The starting design was an 86-residue helical minibinder against a single-stranded DNA-binding protein from the fungal group leotiomyceta.

Target sequence: MSSFLARRAVAAPRIAARAFSTTSPRSLARIQLIGNLADAPELSVTSSGREIVKYAIATNAGPKDNRKTSWFRVTSFEAEGPRRDFVLALPKGCMVYVDGDASMNTYEDTEGKLRSALNITQRNLELLKRPQSHEQDQQQAPQQE

Starting binder: NPGSPEGRARMRRSLYRALRDQILNIISYPGYDEDPVRELLELVVEHYTPAEAQEFLDMLQRDGPDNPEMRKAIAMFERLRREKAQ

Backbone model:
């Protein structure tokens, strides 16, 4: 008998396995982002009348002397309520953690060329840090005197 | 309820796993730049309570590889925590 055939696969907690199974996303592509809101989130209405919230997250990656910013567009289908109101109130520059479903959308640009764009549907958003909202620039500290 | 204490803890742990995975990716390359690692570690120290930051340390020690690069990242985290406490 192969001792590995039993594999203690049944050792995985039945509750944990079922919980993961019942909470698994329906998509096969999931993405996690930590970055800053590029602009304040905006409420939009689709052609079918559905309200959505759209925003973009800027992430910085790479070595100090060659850091690159990536921009990720995120859509939330969160229904009207306190959670949506919270997101809509976030100002530009907030640092957030976003967990969502990724998909690639194909579209034609204004020149007729086919382009691909990553679309992210928000599952969760957590505010990590509000932006530096003051104009006190260290370079400008001695403004008058 | 994602706004409950339990929901916030689930989100924090999800973020913690993402941070661990990114740190592991960075330190897997010879000659890696420590600045991105420092920035990720500072995020935890700055945004969470000392008890919550201890949870991140426990996770790195429990789930991270036992190699020199991870030990250095852990030592950096401990230093950042001490500096924040002062």
């Amino acid at each position: 008998m192969s001792s590995f055939l039993a594999r203690r696969a049944v050792a995985a907690p039945r509750i944990a396995a079922r919980a993961f199974s019942t909470t698994s996303p329906r998509s096969l592509a999931r993405i996690q982002l930590i970055g800053n809101l590029a602009d304040a989130p905006e409420l939009s209405v689709t052609s079918s009348g559905r309200e959505i919230v759209k925003y973009a997250i800027a992430t910085n990656a790479g070595p100090k002397d060659n850091r690159k910013t990536s921009w990720f567009r995120v859509t939330s289908f969160e229904a009207e309520g306190p959670r949506r109101d919270f997101v809509l109130a976030l100002p530009k520059g907030c640092m957030v953690y976003v967990d969502g479903d990724a998909s690639m959308n194909t579209y034609e640009d204004t020149e007729g060329k086919l382009r691909s764009a990553l679309n992210i549907t928000q599952r969760n958003l957590e505010l990590l840090k509000r932006p530096q909202s003051h104009e006190q620039d260290q370079q400008q500290a001695p403004q008058q005197e | 309820n994602p706004g409950s204490p339990e929901g916030r803890a689930r989100m924090r742990r999800s973020l913690y796993r993402a941070l661990r995975d990114q740190i592991l990716n960075i330190i897997s390359y010879p000659g890696y730049d420590e600045d991105p690692v420092r920035e990720l570690l500072e995020l935890v120290v700055e945004h969470y309570t000392p008890a919550e930051a201890q949870e991140f340390l426990d996770m790195l020690q429990r789930d991270g590889p036992d190699n020199p690069e991870m030990r250095k990242a852990i030592a950096m985290f401990e230093r950042l925590r001490r500096e924040k406490a002062q």

All structures and outcomes here are computed predictions, and none has been tested experimentally.

The binder sat mainly on the target's strands. From helix 1, Met11 rested against target Tyr97, Asn124 and Glu126, Ser14 hydrogen-bonded to Tyr97, Leu15 touched Ile34, Tyr97 and Leu128, and Leu19 met Ile34. From helix 2, Leu43 covered target Met95 and Leu128. In the binder's loops, Pro2 touched target Arg83 and Tyr48 hydrogen-bonded to target Glu126. Each candidate was made from, and compared with, the best design so far, which I'll call the baseline.

## Candidate 1: P2E

P2E replaced the proline near the binder's N-terminus that lay against target Arg83. The binder bearing it was predicted to engage the target about as tightly as the baseline, so Pro2 stayed. Glutamate might in principle pair with arginine, but the modelled pose was too uncertain to tell.

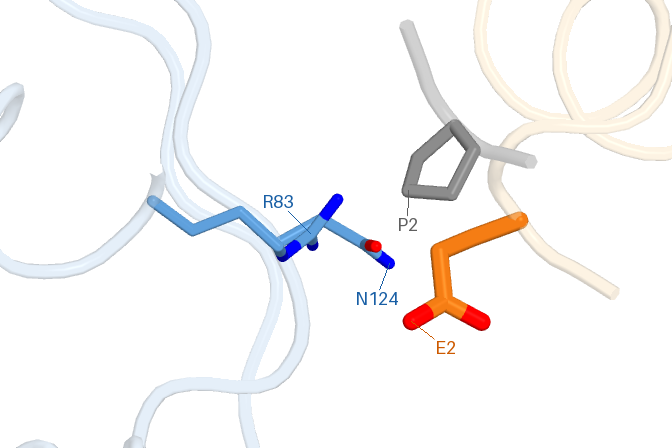
P2E near target Arg83 and Asn124, with the old side chain in gray, the new one in orange and target residues in blue. Dashes in these pictures mark polar contacts in a single prediction; the discussion ignores those that don't recur across predictions.

## Candidate 2: Y48W

Y48W put tryptophan in place of the loop tyrosine that hydrogen-bonded to target Glu126. What this did to predicted binding was reduce it, and the baseline stood. No reliable pose emerged, so blaming the lost hydroxyl or the larger ring would be a guess.

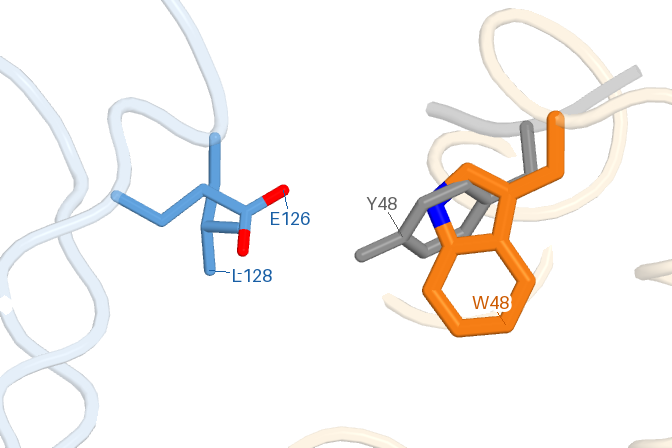
Y48W with target Glu126 and Leu128.

## Candidate 3: L15I

L15I moved the branch point of the helix 1 side chain touching target Ile34, Tyr97 and Leu128. Its computed effect on binding was an improvement, and it became the baseline.

Ile15 lay against target Tyr97 and Glu126. Elsewhere, binder Tyr29 reached target Gly62, while binder Ser14 lost its hydrogen bond. Leucine and isoleucine are equal in size and similarly hydrophobic, so the likely explanation is shape, with branching nearer the backbone suiting this patch of sheet.

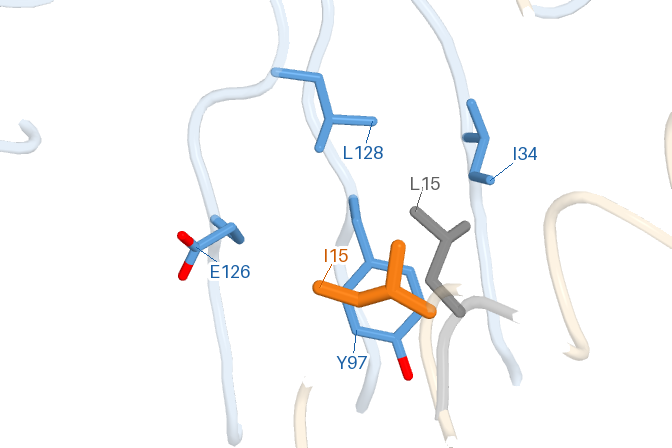
L15I among target Ile34, Tyr97, Glu126 and Leu128.

## Candidate 4: E39W

E39W swapped a helix 2 glutamate with no persistent target contact for a large aromatic. This binder was predicted to hold the target less tightly than the baseline and was dropped. Trp39 found no lasting partner either, the binder shifted, and its Tyr29 left target Gly62. The added bulk or lost charge may have disturbed how it sat.

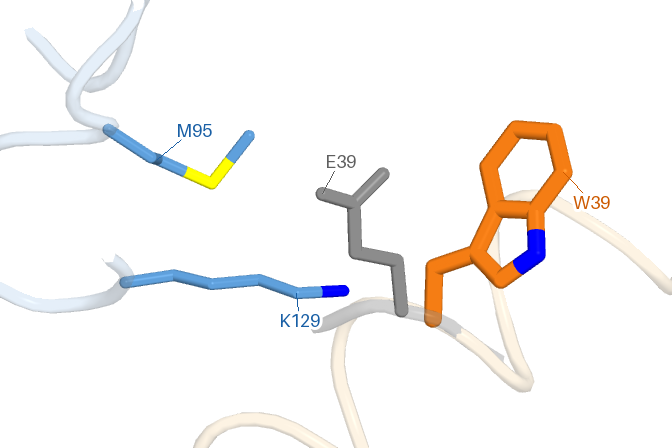
E39W with target Met95 and Lys129.

## Candidate 5: L40Y

L40Y changed a helix 2 leucine that only grazed target Ile34 and Met95. What the variant did to modelled binding was improve it, so Tyr40 was carried forward alongside Ile15.

The tyrosine itself just brushed target Ile34, while binder Met11 picked up a contact with target Glu126 relative to the baseline. A longer side chain with a polar tip may have helped the helices settle, but its own contacts explained little.

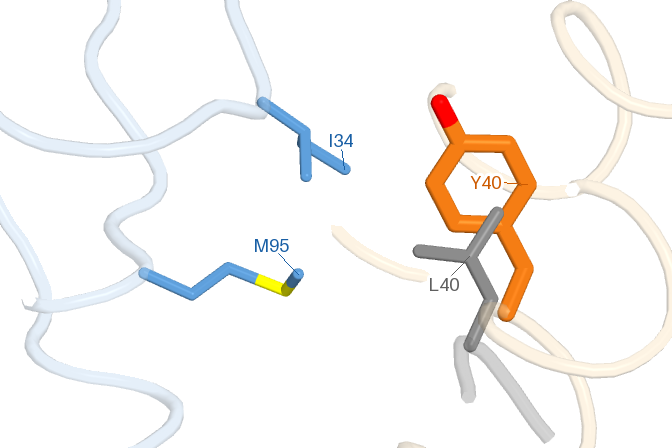
L40Y beside target Ile34 and Met95.

## Candidate 6: M11N

M11N put a short polar amide where helix 1 methionine lay across target Tyr97, Asn124 and Glu126. The predicted effect on binding was a large reduction, and Met11 was kept.

Asn11 still touched Tyr97 and hydrogen-bonded to Glu126, and binder His47 also gained packing and a hydrogen bond with that glutamate. Polar groups must shed water to form such bonds, so they probably could not repay the loss of methionine's long nonpolar surface.

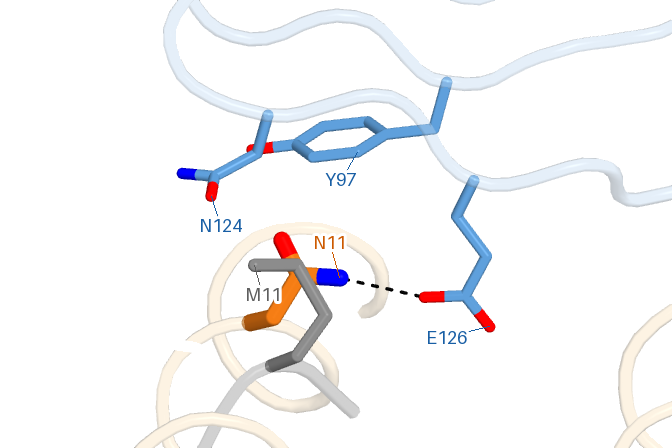
M11N with target Tyr97, Asn124 and Glu126.

## Candidate 7: D63E

D63E lengthened an acidic residue on helix 3 that had no stable contact with the target. The resulting binder was expected to engage about as tightly as the baseline, which stayed in place. Glu63 likewise made no lasting contact, consistent with a conservative change away from the interface.

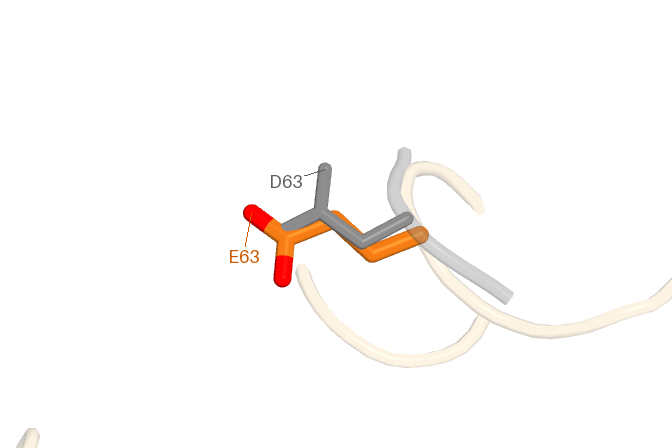
D63E, with no target residue near enough to draw.

## Candidate 8: D33W

D33W replaced a binder loop aspartate that leaned on target Lys64 and formed a salt bridge with target Arg67. What it did to predicted binding was reduce it sharply, so Asp33 stayed. Trp33 held no steady contact with the target. This positively charged target loop probably rewards a small acidic partner, a role that a neutral indole cannot fill.

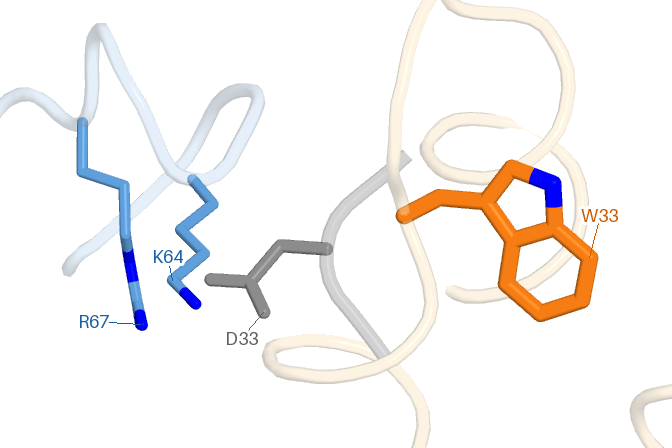
D33W near target Lys64 and Arg67.

## Candidate 9: I15F

I15F introduced an aromatic ring on helix 1, where the baseline's isoleucine now touched target Tyr97, Glu126 and Leu128. The effect on computed binding was a large reduction, and the substitution was discarded. The binder could not be placed with confidence. A ring may be too bulky here, though there were no dependable contacts to confirm that.

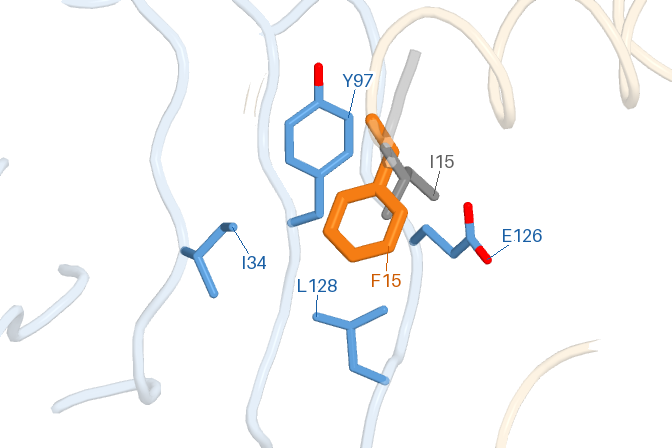
I15F among target Ile34, Tyr97, Glu126 and Leu128.

## Candidate 10: I15L

I15L returned that same isoleucine to leucine, this time with Tyr40 present. The binder bearing it was predicted to engage far less tightly than the baseline, so Ile15 remained.

Leu15 touched target Ile34 and Tyr97 but not Glu126 or Leu128, and the pose moved. Hydrogen bonds appeared from binder Ser14 to target Tyr97, and from binder His47 and Tyr48 to target Glu126. As in candidate 3, isoleucine's fit seemed to matter more than extra hydrogen bonds.

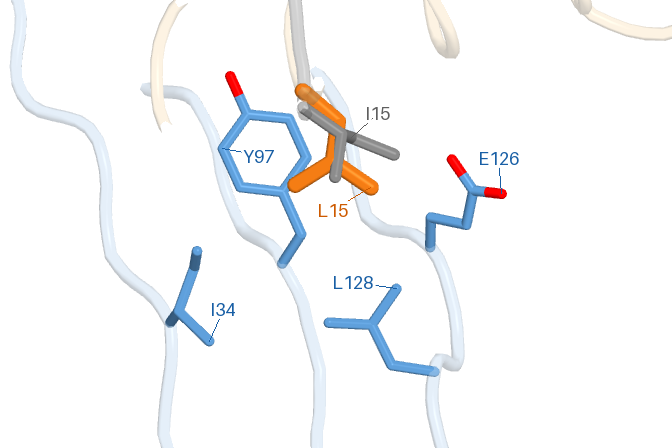
I15L with target Ile34, Tyr97, Glu126 and Leu128.

## Candidate 11: Y40F

Y40F removed the hydroxyl from the helix 2 tyrosine that skimmed target Ile34. The variant lowered predicted binding relative to the baseline and was not kept. Phe40 actually made fuller contact with Ile34, so packing did not explain the result. Tyrosine's advantage over both leucine and phenylalanine suggests a role for the hydroxyl, although no target partner for it was evident.

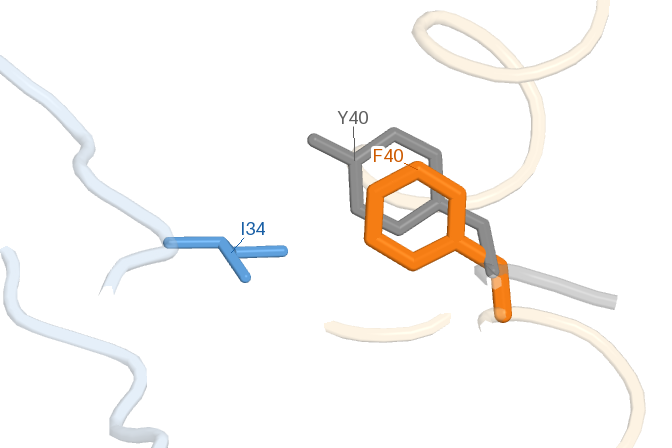
Y40F beside target Ile34.

## Candidate 12: H47R

H47R changed a helix 2 histidine that rested on target Leu128 and hydrogen-bonded to its backbone. The modelled effect on binding was an improvement, and Arg47 joined the baseline.

Arginine kept the Leu128 packing, hydrogen-bonded to the backbone of target Leu127 and formed a salt bridge with target Glu126. Along the same helix, Glu39 gained a salt bridge with target Lys129, and Tyr40 met target Met95. Arginine's reach and positive charge probably let it serve both the strand backbone and the nearby acid.

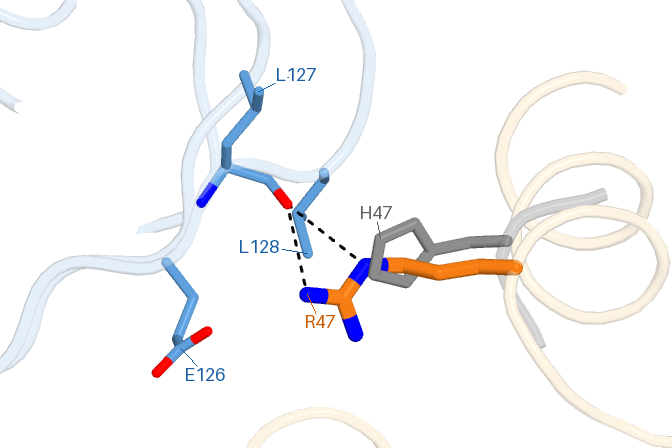
H47R with target Glu126, Leu127 and Leu128.

## Candidate 13: L43V

L43V shortened the helix 2 side chain sitting on target Leu128. The binder bearing it was predicted to engage more tightly than the baseline and took its place. Val43 still reached Leu128, and Gln22 on binder helix 1 now touched target Ile34. The smaller residue may have let both helices settle closer to the sheet without giving up the hydrophobic contact.

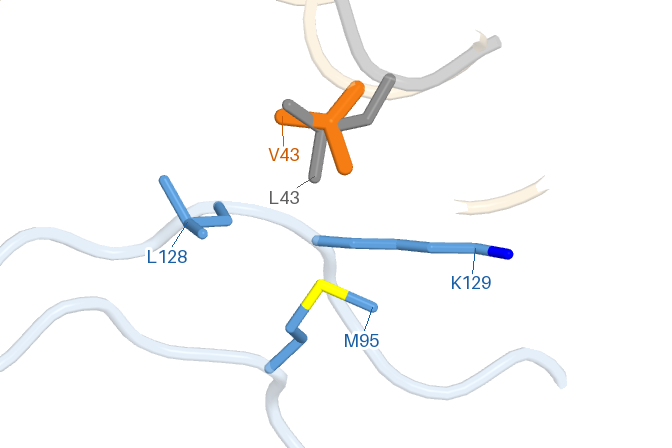
L43V near target Met95, Leu128 and Lys129.

## Candidate 14: L19H

L19H placed an imidazole on helix 1, where leucine met target Ile34. What this did to expected binding was weaken it greatly, so Leu19 was retained. His19 touched both Ile34 and Leu128 of the target. The wider contact likely came at the cost of burying a polar ring against side chains that cannot hydrogen-bond with it.

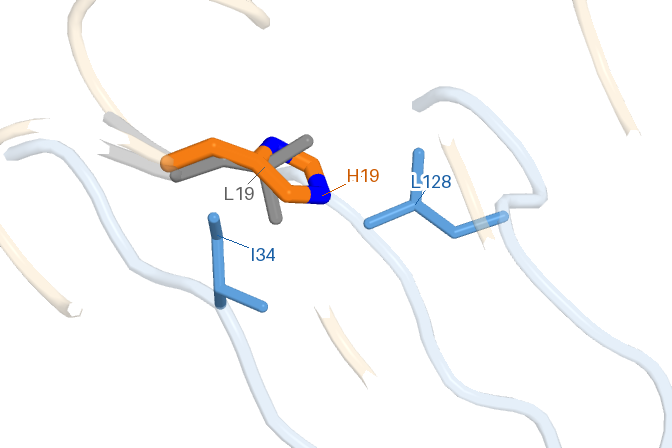
L19H with target Ile34 and Leu128.

## Candidate 15: P65G

P65G exchanged a rigid binder loop proline, which had no regular target contact, for flexible glycine. The predicted effect on binding was neutral, leaving the baseline unchanged. Gly65 had no regular contact either, suggesting that stiffness here mattered little to the interface.

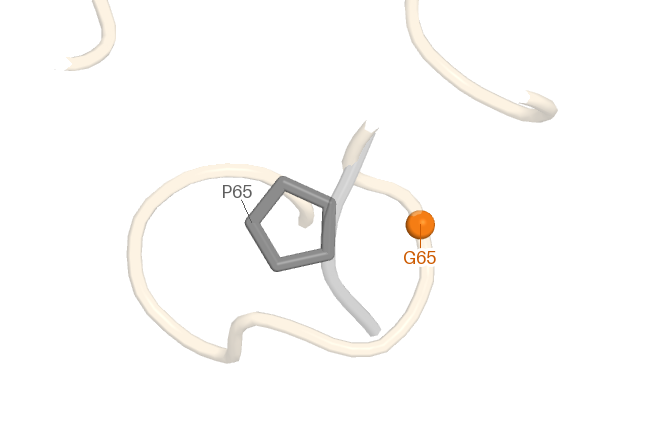
P65G, with no target residue close enough to show.

## Candidate 16: Y29F

Y29F took the hydroxyl off the binder loop tyrosine lying against target Gly62 and Pro63. This binder was computed to engage about as tightly as the baseline, so Tyr29 stayed. Phe29 kept both contacts, which suggests that the ring did the work.

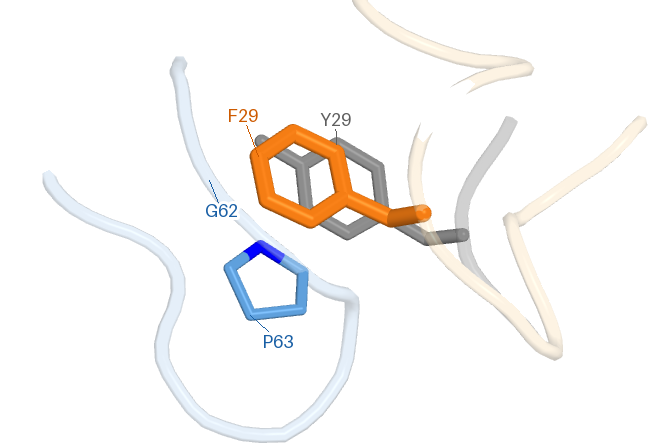
Y29F against target Gly62 and Pro63.

## The overall best and what the target wants

The best design was candidate 13, carrying L15I/L40Y/L43V/H47R. Its predicted binding was far better than the starting design's, and its interface was modelled with confidence.

Final binder: NPGSPEGRARMRRSIYRALRDQILNIISYPGYDEDPVREYLEVVVERYTPAEAQEFLDMLQRDGPDNPEMRKAIAMFERLRREKAQ

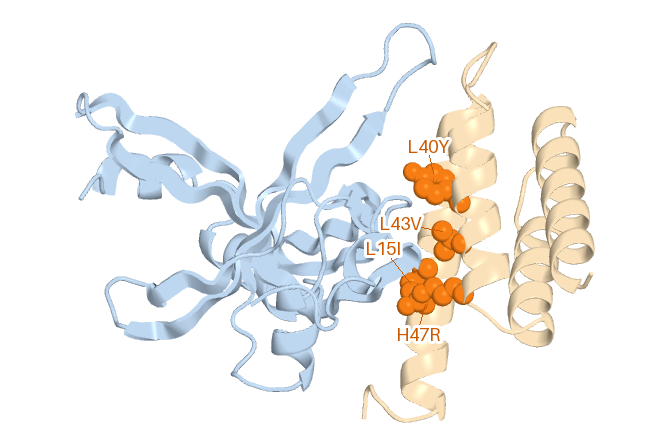
The whole final complex, with the target in pale blue, the binder in pale orange and side chains that differ from the start as orange spheres.

The predictions favor a closely fitted, mostly nonpolar face over target Ile34, Met95, Tyr97 and Leu128. On binder helix 1, that means long, flexible Met11, beta-branched Ile15 and aliphatic Leu19, with Ala18 and Gln22 also in contact. On helix 2, it means tyrosine at 40 and compact valine at 43.

Around that face, they favor complementary charges: binder Arg47 with target Glu126, binder Asp33 with target Arg67 and, less directly tested, binder Glu39 with target Lys129. Either tyrosine or phenylalanine at binder position 29 suits the target's Gly62 and Pro63, and the substitutions tried at 2, 63 and 65 made little difference.

The predictions argue against polar replacements at binder positions 11 and 19, leucine or phenylalanine at 15 or 40, and tryptophan at 33, 39 or 48. They also disfavor trading well-fitted nonpolar packing for additional hydrogen bonds.